User: An aspartate, sharing a helical face with water-shunning leucines, stands out at this site on a Bradyrhizobium tyrosine-type recombinase/integrase. I have the target, possibly a single domain of the protein, and a 64-residue minibinder.

Target: MRILPSSADCEALASFEPEDDREAAMWNAIVALIYSVGAMPSELAKVRWKDADRPKVGQWVLRLEGQAARQVPVLGWSSDRLRTYERLCRPIPEAGLMFPSDKKRFVDVASSEIRRRSRILGISPTATPTTIRRACVRDLIRAGATLEDVADLLGVKRLDAFNRFVKSLFPPTD

Starting binder: MDLDFYILFLILKIRRTLSGKSDEEKRKQVEKLIEASPEIKELMRKRGVSVEEVTDVVMEIVRA

Backbone model:
Amino acid sequence: MRILPSSADCEALASFEPEDDREAAMWNAIVALIYSVGAMPSELAKVRWKDADRPKVGQWVLRLEGQAARQVPVLGWSSDRLRTYERLCRPIPEAGLMFPSDKKRFVDVASSEIRRRSRILGISPTATPTTIRRACVRDLIRAGATLEDVADLLGVKRLDAFNRFVKSLFPPTD
Amino acid sequence: MDLDFYILFLILKIRRTLSGKSDEEKRKQVEKLIEASPEIKELMRKRGVSVEEVTDVVMEIVRA
């Protein structure tokens, strides 16, 4: 089993300075979404500002399309990252992409930025979008979520491969 | 593990299992899930938040 970044590592990866730099804030928000709701970079490449609702301070609900469309809540420090980034993007083009980039380039750039941040922080093995997303799954299961709960959050339709992946996170001890 | 992940768990559980039910039924289930988890209760104690406060957050999100 691969060693996954800790919850503290994931928060640190989403906490790069300066917070008032739009690009740093953007990547903080992207990392926060990968960890807190299991978003894939390919999903985030498609998100528009109009896909976000903010029912209350510190609470976001974001529409993600993935394999199965779903609305995901973003809470706590992760919502603070989104709010910081939104403030730096004003005025908000509601029909525009939340994270502007070429979709193909976005996935590659996201992987490169996360690996860069991981190396700066001394996280070993080097964190990736995949391992951060897997840390989300780990932490939800530890919180008491069932496989179905997590699959609904992640927009997963194919449960057989997902079930094998989740089992690999908690190997039996003999 | 942060209380926010447990709140996310509660939101997911309510949305998946009680979609279309009344607010009263949803609130009762949230309270039941919290009461069943020593881990959630300990994190709530450390943060100084009540069952009512956590339930309100869950309901604000599931209503939206």
């Amino acid at each position: 089993m691969r060693i996954l970044p800790s919850s503290a590592d994931c928060e640190a990866l989403a906490s790069f300075e300066p917070e008032d730099d739009r690009e740093a804030a953007m990547w903080n928000a992207i990392v926060a979404l990968i960890y807190s709701v299991g978003a894939m970079p390919s999903e985030l490449a498609k998100v528009r500002w109009k896909d976000a609702d903010r029912p209350k301070v510190g609470q976001w609900v974001l529409r993600l399309e993935g394999q199965a469309a779903r609305q995901v809540p973003v809470l706590g420090w992760s919502s603070d990252r989104l709010r910081t980034y939104e403030r730096l993007c004003r005025p908000i083009p509601e029909a525009g992409l939340m994270f502007p980039s070429d979709k193909k380039r976005f996935v590659d750039v996201a992987s490169s930025e996360i690996r860069r941040r991981s190396r700066i922080l001394g996280i070993s093995p080097t964190a990736t979008p995949t391992t951060i997303r897997r840390a989300c799954v780990r932490d939800l299961i530890r919180a008491g979520a069932t496989l179905e709960d997590v699959a609904d959050l992640l927009g997963v339709k194919r449960l057989d491969a997902f079930n094998r992946f989740v089992k690999s996170l908690f190997p039996p001890t003999d | 593990m942060d209380l926010d992940f447990y709140i996310l768990f509660l939101i997911l559980k309510i949305r998946r299992t009680l979609s279309g039910k009344s607010d009263e039924e949803k609130r009762k289930q949230v309270e039941k899930l919290i009461e069943a988890s020593p881990e959630i209760k300990e994190l709530m104690r450390k943060r100084g938040v009540s069952v009512e406060e956590v339930t309100d957050v869950v309901m604000e999100i599931v209503r939206a």

How does the binder sit?

Reply: Its first helix runs past that aspartate, the target's D149, along with L140, L153 and P73. Its fourth helix and tail reach the target's P55, K56, Q59 and V61. Every structure and outcome here is computed, and none is measured. Each step edits the baseline, meaning the best design so far.

User: The binder's I7, in the first helix, rests against target L75. What does I7P do?

Reply: It is predicted to bind far more weakly, and no reliable pose emerges. Proline lacks the backbone NH that a helix needs for hydrogen bonding, so it probably distorts the main binding helix.

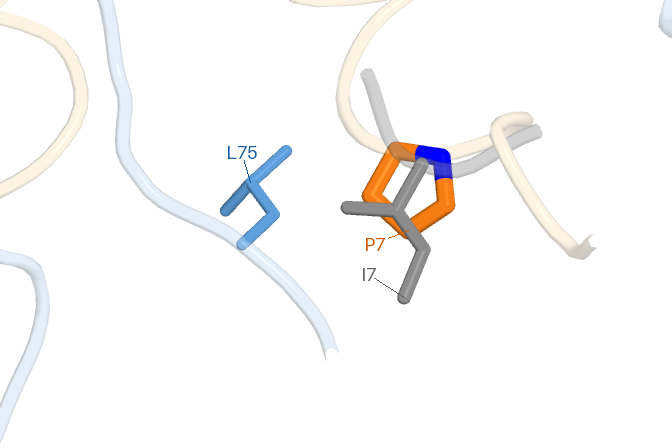
I7P near target L75, with the old side chain gray, the new one orange and target residues blue. The close-ups each come from a single predicted structure, whose polar contacts are dashed; the text goes by what most predictions agree on, which may be fewer bonds.

User: And L8F? The binder's L8 nestles among target P73, L140 and L153.

Reply: The modelled interface deteriorates sharply, leaving the binder without a dependable placement. Phenylalanine is hydrophobic too, but its rigid ring may be too large for a space that accommodates leucine.

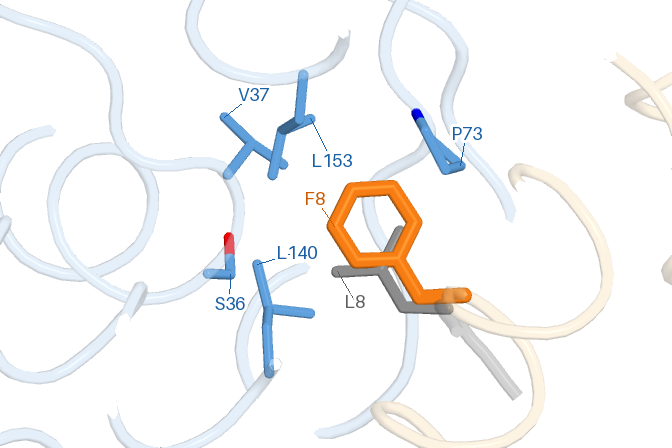
L8F with target residues including P73, L140 and L153.

User: The binder's F5 lies against target Y35, C136, D139 and L140. How does F5Y fare?

Reply: It is a poorer predicted binder. The tyrosine hydrogen-bonds to the backbone of target Y35 and keeps the other contacts except C136. The new bond may not repay the cost of stripping water from a hydroxyl and fitting it in.

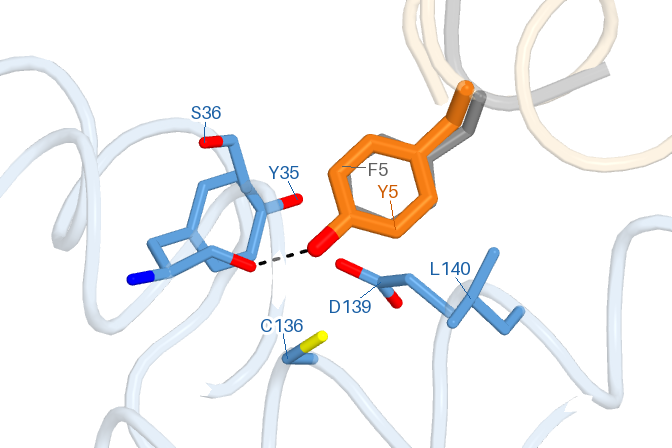
F5Y with target Y35, S36, C136, D139 and L140.

User: At the binder's tail, A64 touches target P55. What about A64S?

Reply: Predicted affinity is essentially unchanged. Serine finds no lasting partner, which suggests that alanine's contact contributes little. The starting design remains the baseline.

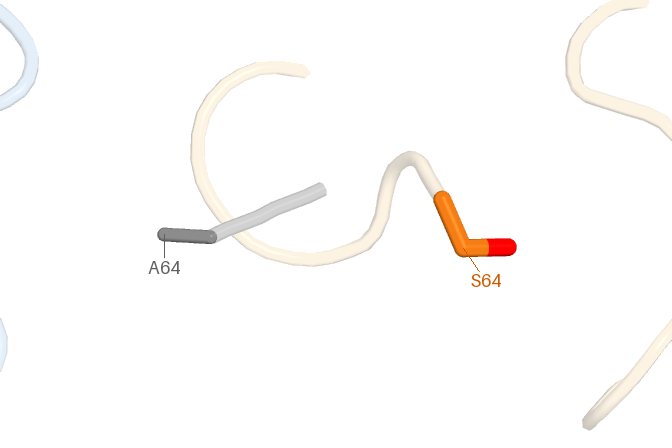
A64S, with the old binder laid onto the new pose and no target residue near enough to draw.

User: Suppose A64S comes with L12R. Besides the tail's contact with target P55, that involves the binder's L12, which meets target L140, D149 and L153.

Reply: The pair is expected to reduce affinity greatly, and the pose becomes uncertain. Since A64S alone is neutral, L12R is the likely cause. Arginine could in principle pair with target D149, but it probably crowds the nearby leucines with a long, charged side chain.

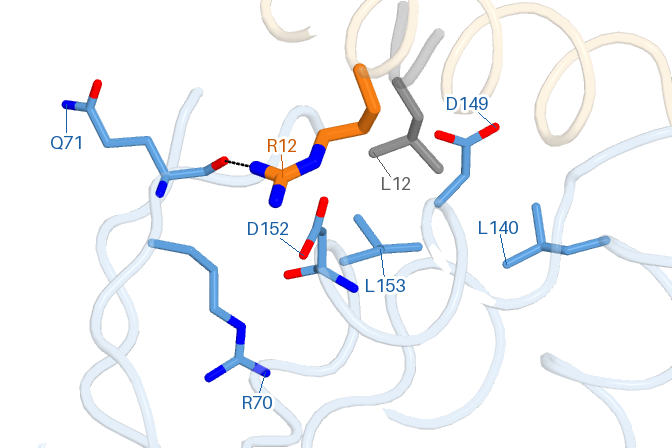
L12R with target residues including L140, D149, D152 and L153.

User: The binder's I11 leans on target P73. What happens with I11V?

Reply: This version is predicted to bind more weakly. Valine only grazes P73, and the binder's I61 loses target V61. Isoleucine's extra carbon seems to supply the reach needed to cover the proline ring.

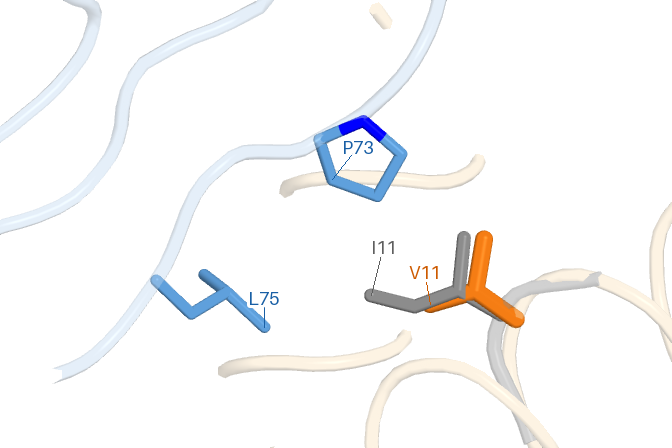
I11V with target P73 and L75.

User: What about R16D? The binder's R16 lies against target E148 and forms a salt bridge with D149.

Reply: The modelled interface holds about level, so the baseline stays. That is despite the aspartate sitting near the like charges of target D149 and D152, and the binder's M1 losing target D139 and R142. The contacts don't explain this tolerance, though the salt bridge appears dispensable.

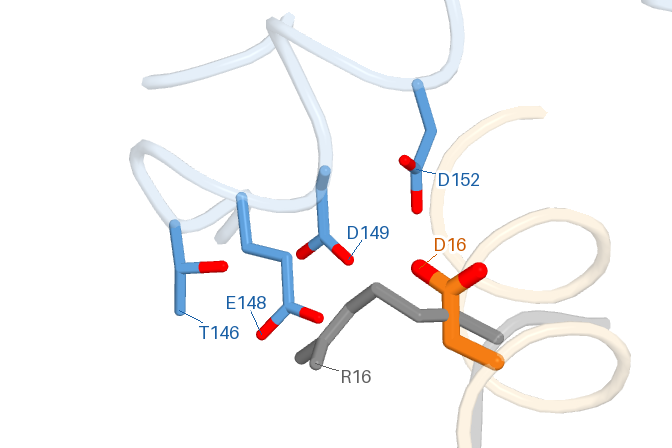
R16D with target T146, E148, D149 and D152.

User: And R16Y, replacing that same arginine beside target E148 and D149?

Reply: That edit is expected to reduce affinity. Tyrosine keeps the E148 contact without the salt bridge, while the binder's F9 gains target A143. Losing the positive charge can't be the whole reason, given R16D. Perhaps a bulky ring suits this acidic patch poorly.

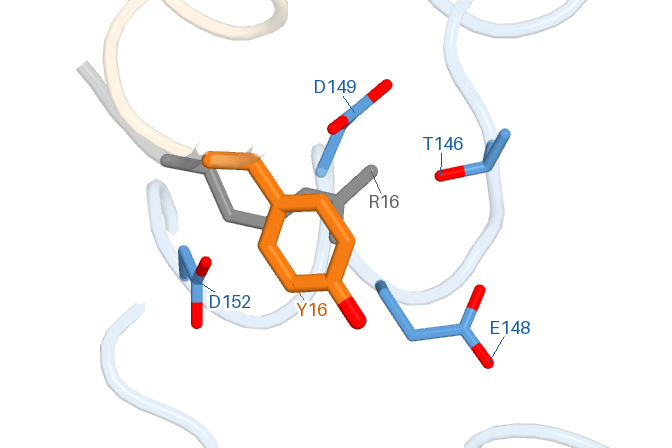
R16Y with target T146, E148, D149 and D152.

User: Back at the binder's L12, against target L140, D149 and L153, what does L12H do?

Reply: It makes a much poorer predicted binder. Histidine retains only L153, and the binder's M1 loses target D139. Like arginine, a polar ring may be hard to accommodate between these helices.

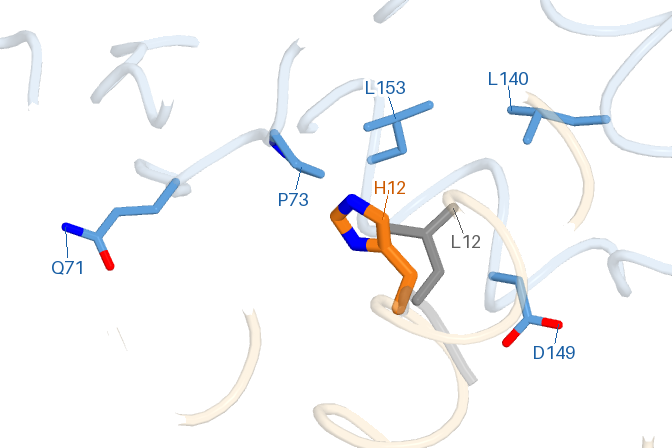
L12H with target residues including L140, D149 and L153.

User: How about L12T, for the same leucine and its same neighbors?

Reply: Predicted binding is about the same, and the edit isn't kept. Threonine touches just target D149, the binder's K13 also settles against D149, and its M1 loses target D139. Giving up leucine's hydrophobic contacts is apparently affordable, so the trouble with arginine and histidine is more likely bulk or shape than polarity alone.

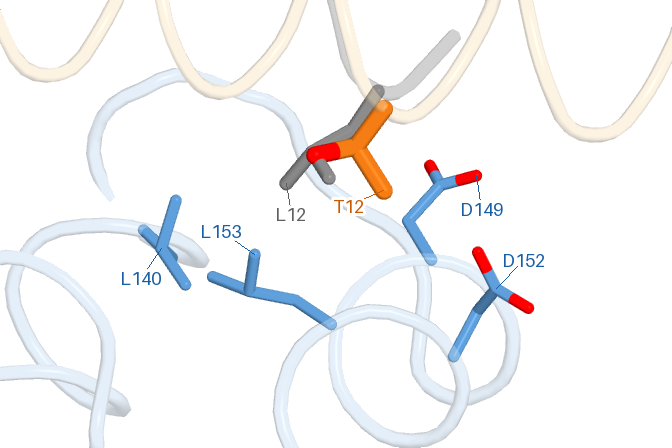
L12T with target L140, D149, D152 and L153.

User: The binder's M1, just ahead of the first helix, touches target D139, R142 and A143. What comes of M1V?

Reply: The modelled interface improves, and M1V enters the baseline. Valine keeps R142 and A143, though not D139 in this pose. A compact side chain may give up less freedom on binding than flexible methionine does.

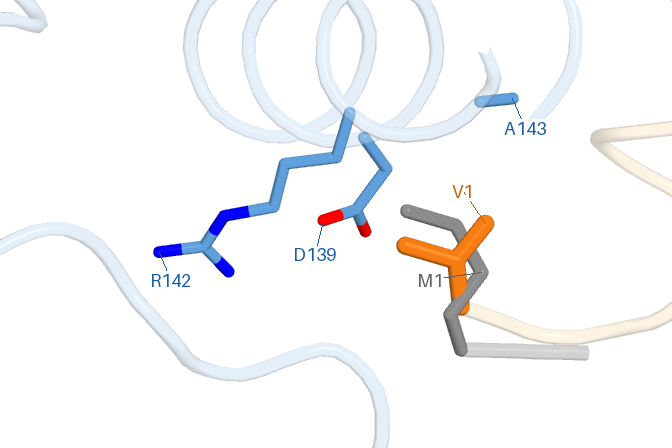
M1V with target D139, R142 and A143.

User: In that baseline, the binder's E60 in the fourth helix just brushes target K56 and Q59. What does E60T give?

Reply: A better predicted binder, so E60T is carried forward with M1V. Threonine sits against target P55 and K56. Close packing by a short side chain seems more useful on this loop than a glutamate's loose attraction to lysine.

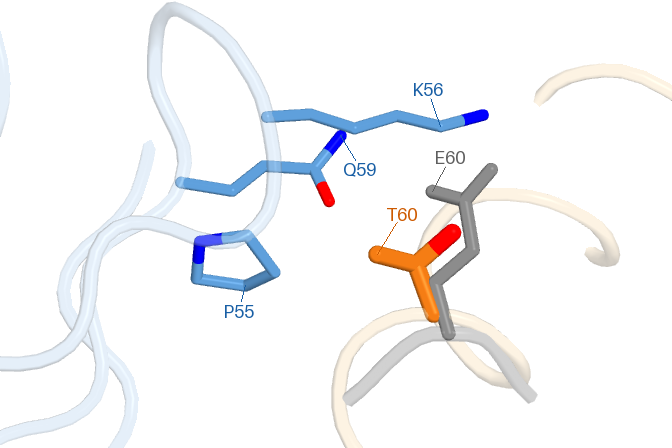
E60T with target P55, K56 and Q59.

User: Now take R15G with I61T. The binder's R15 hydrogen-bonds to the backbone of target Q71, and its I61 contacts target Q59, V61, P73 and L75.

Reply: Together they are predicted to bind more weakly than the baseline. Glycine makes no stable contact. Threonine keeps P73 and hydrogen-bonds to Q59, but loses V61 and L75. Target Q59 also gains a hydrogen bond from the binder's V57 backbone and a contact with its T60. Lost hydrophobic cover, the missing arginine bond or glycine's loosening of the helix could each be responsible, and the two edits can't be separated.

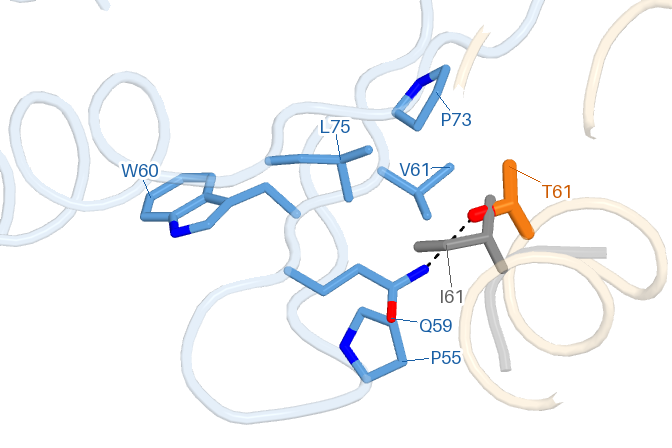
I61T with target residues including Q59, V61, P73 and L75.

User: What about F9A with A64H? The binder's F9 lies over target G144 and A145, and its A64 still touches P55.

Reply: This combination is expected to enhance affinity, and both edits join the baseline. Alanine fits against target A143 and A145, while histidine hydrogen-bonds to target D53 and packs against D53 and V61. Meanwhile, the binder's L12 loses target L140, its I61 loses L75, and its R16 loses a salt bridge to D152. Alanine may let the helix settle closer, and histidine may secure the tail, but neither can be credited alone.

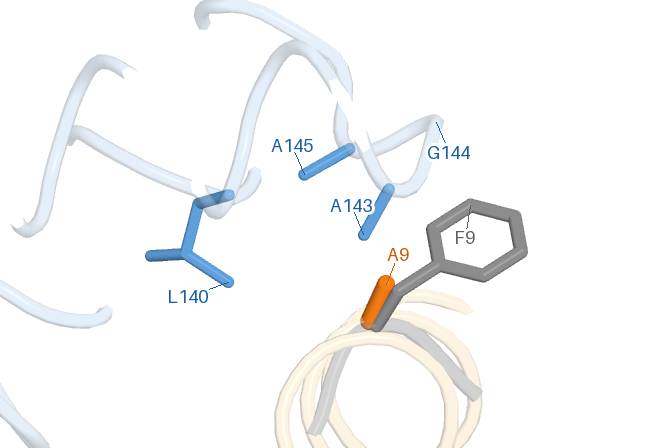
F9A with target L140, A143, G144 and A145.

User: The binder's K13 now hardly reaches target D149. How does K13R compare?

Reply: Modelled affinity scarcely moves, so lysine stays. Arginine forms a salt bridge with D149 and hydrogen-bonds to the backbone of target G144, while the binder's A9 loses target A143. Such polar bonds may largely just replace bonds to water.

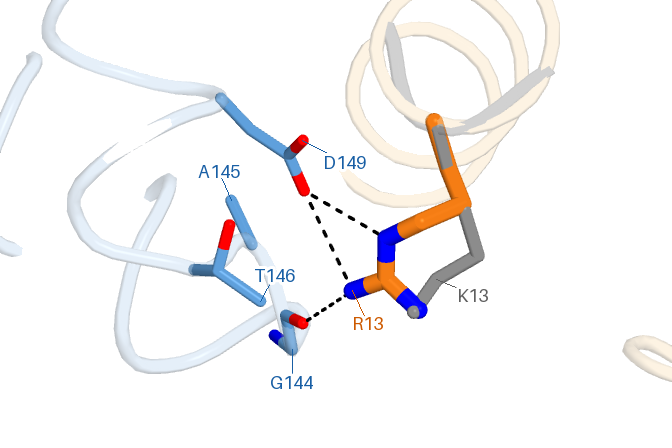
K13R with target G144, A145, T146 and D149.

User: The binder's I7 still rests on target L75. What does I7Y do?

Reply: The modelled interface deteriorates. Tyrosine keeps L75, and the binder gains contacts from D2 to target W77 (a hydrogen bond), I11 to L75 and L12 to L140. However, its V1 loses target R142 and A143, and its L8 loses L153. The larger ring probably shifts the helix, trading away more useful packing.

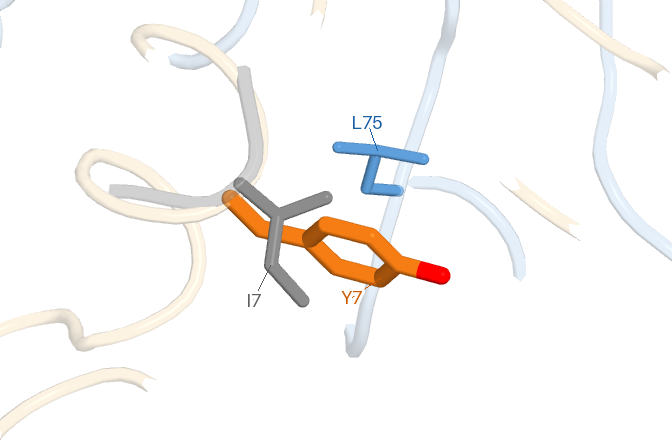
I7Y with target L75.

User: Which design comes out best overall?

Reply: The one carrying M1V, F9A, E60T and A64H, which is predicted to bind far more tightly than the starting design.

Final binder: VDLDFYILALILKIRRTLSGKSDEEKRKQVEKLIEASPEIKELMRKRGVSVEEVTDVVMTIVRH

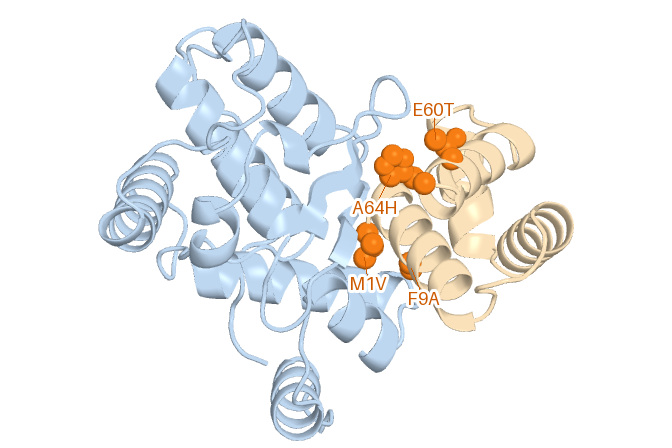
The whole final complex, with the target pale blue, the binder pale orange and side chains that differ from the start as orange spheres.

User: So what does this target want from a binder?

Reply: The predictions favor an intact first helix with closely fitted hydrophobic side chains. That means phenylalanine at binder position 5 against target Y35, C136 and L140, leucine at 8 among P73, L140 and L153, and isoleucines at 7 and 11 on L75 and P73. Binder position 12 accepts leucine or the smaller threonine.

At the edges, they favor compact residues: valine at binder position 1 by target R142 and A143, and threonine at 60 by P55 and K56. Alanine at 9 and histidine at 64, which reaches target D53, are supported only as a pair. So is keeping R15 and I61, for the backbone of target Q71 and the patch around V61 and P73.

They disfavor proline at binder position 7, larger rings at 7, 8 or 16, a hydroxyl on the ring at 5, a shorter side chain at 11, and arginine or histidine at 12. Conspicuous as target D149 is, adding or removing a salt bridge to it need not change predicted affinity, and fit appears to matter more than extra polar bonds.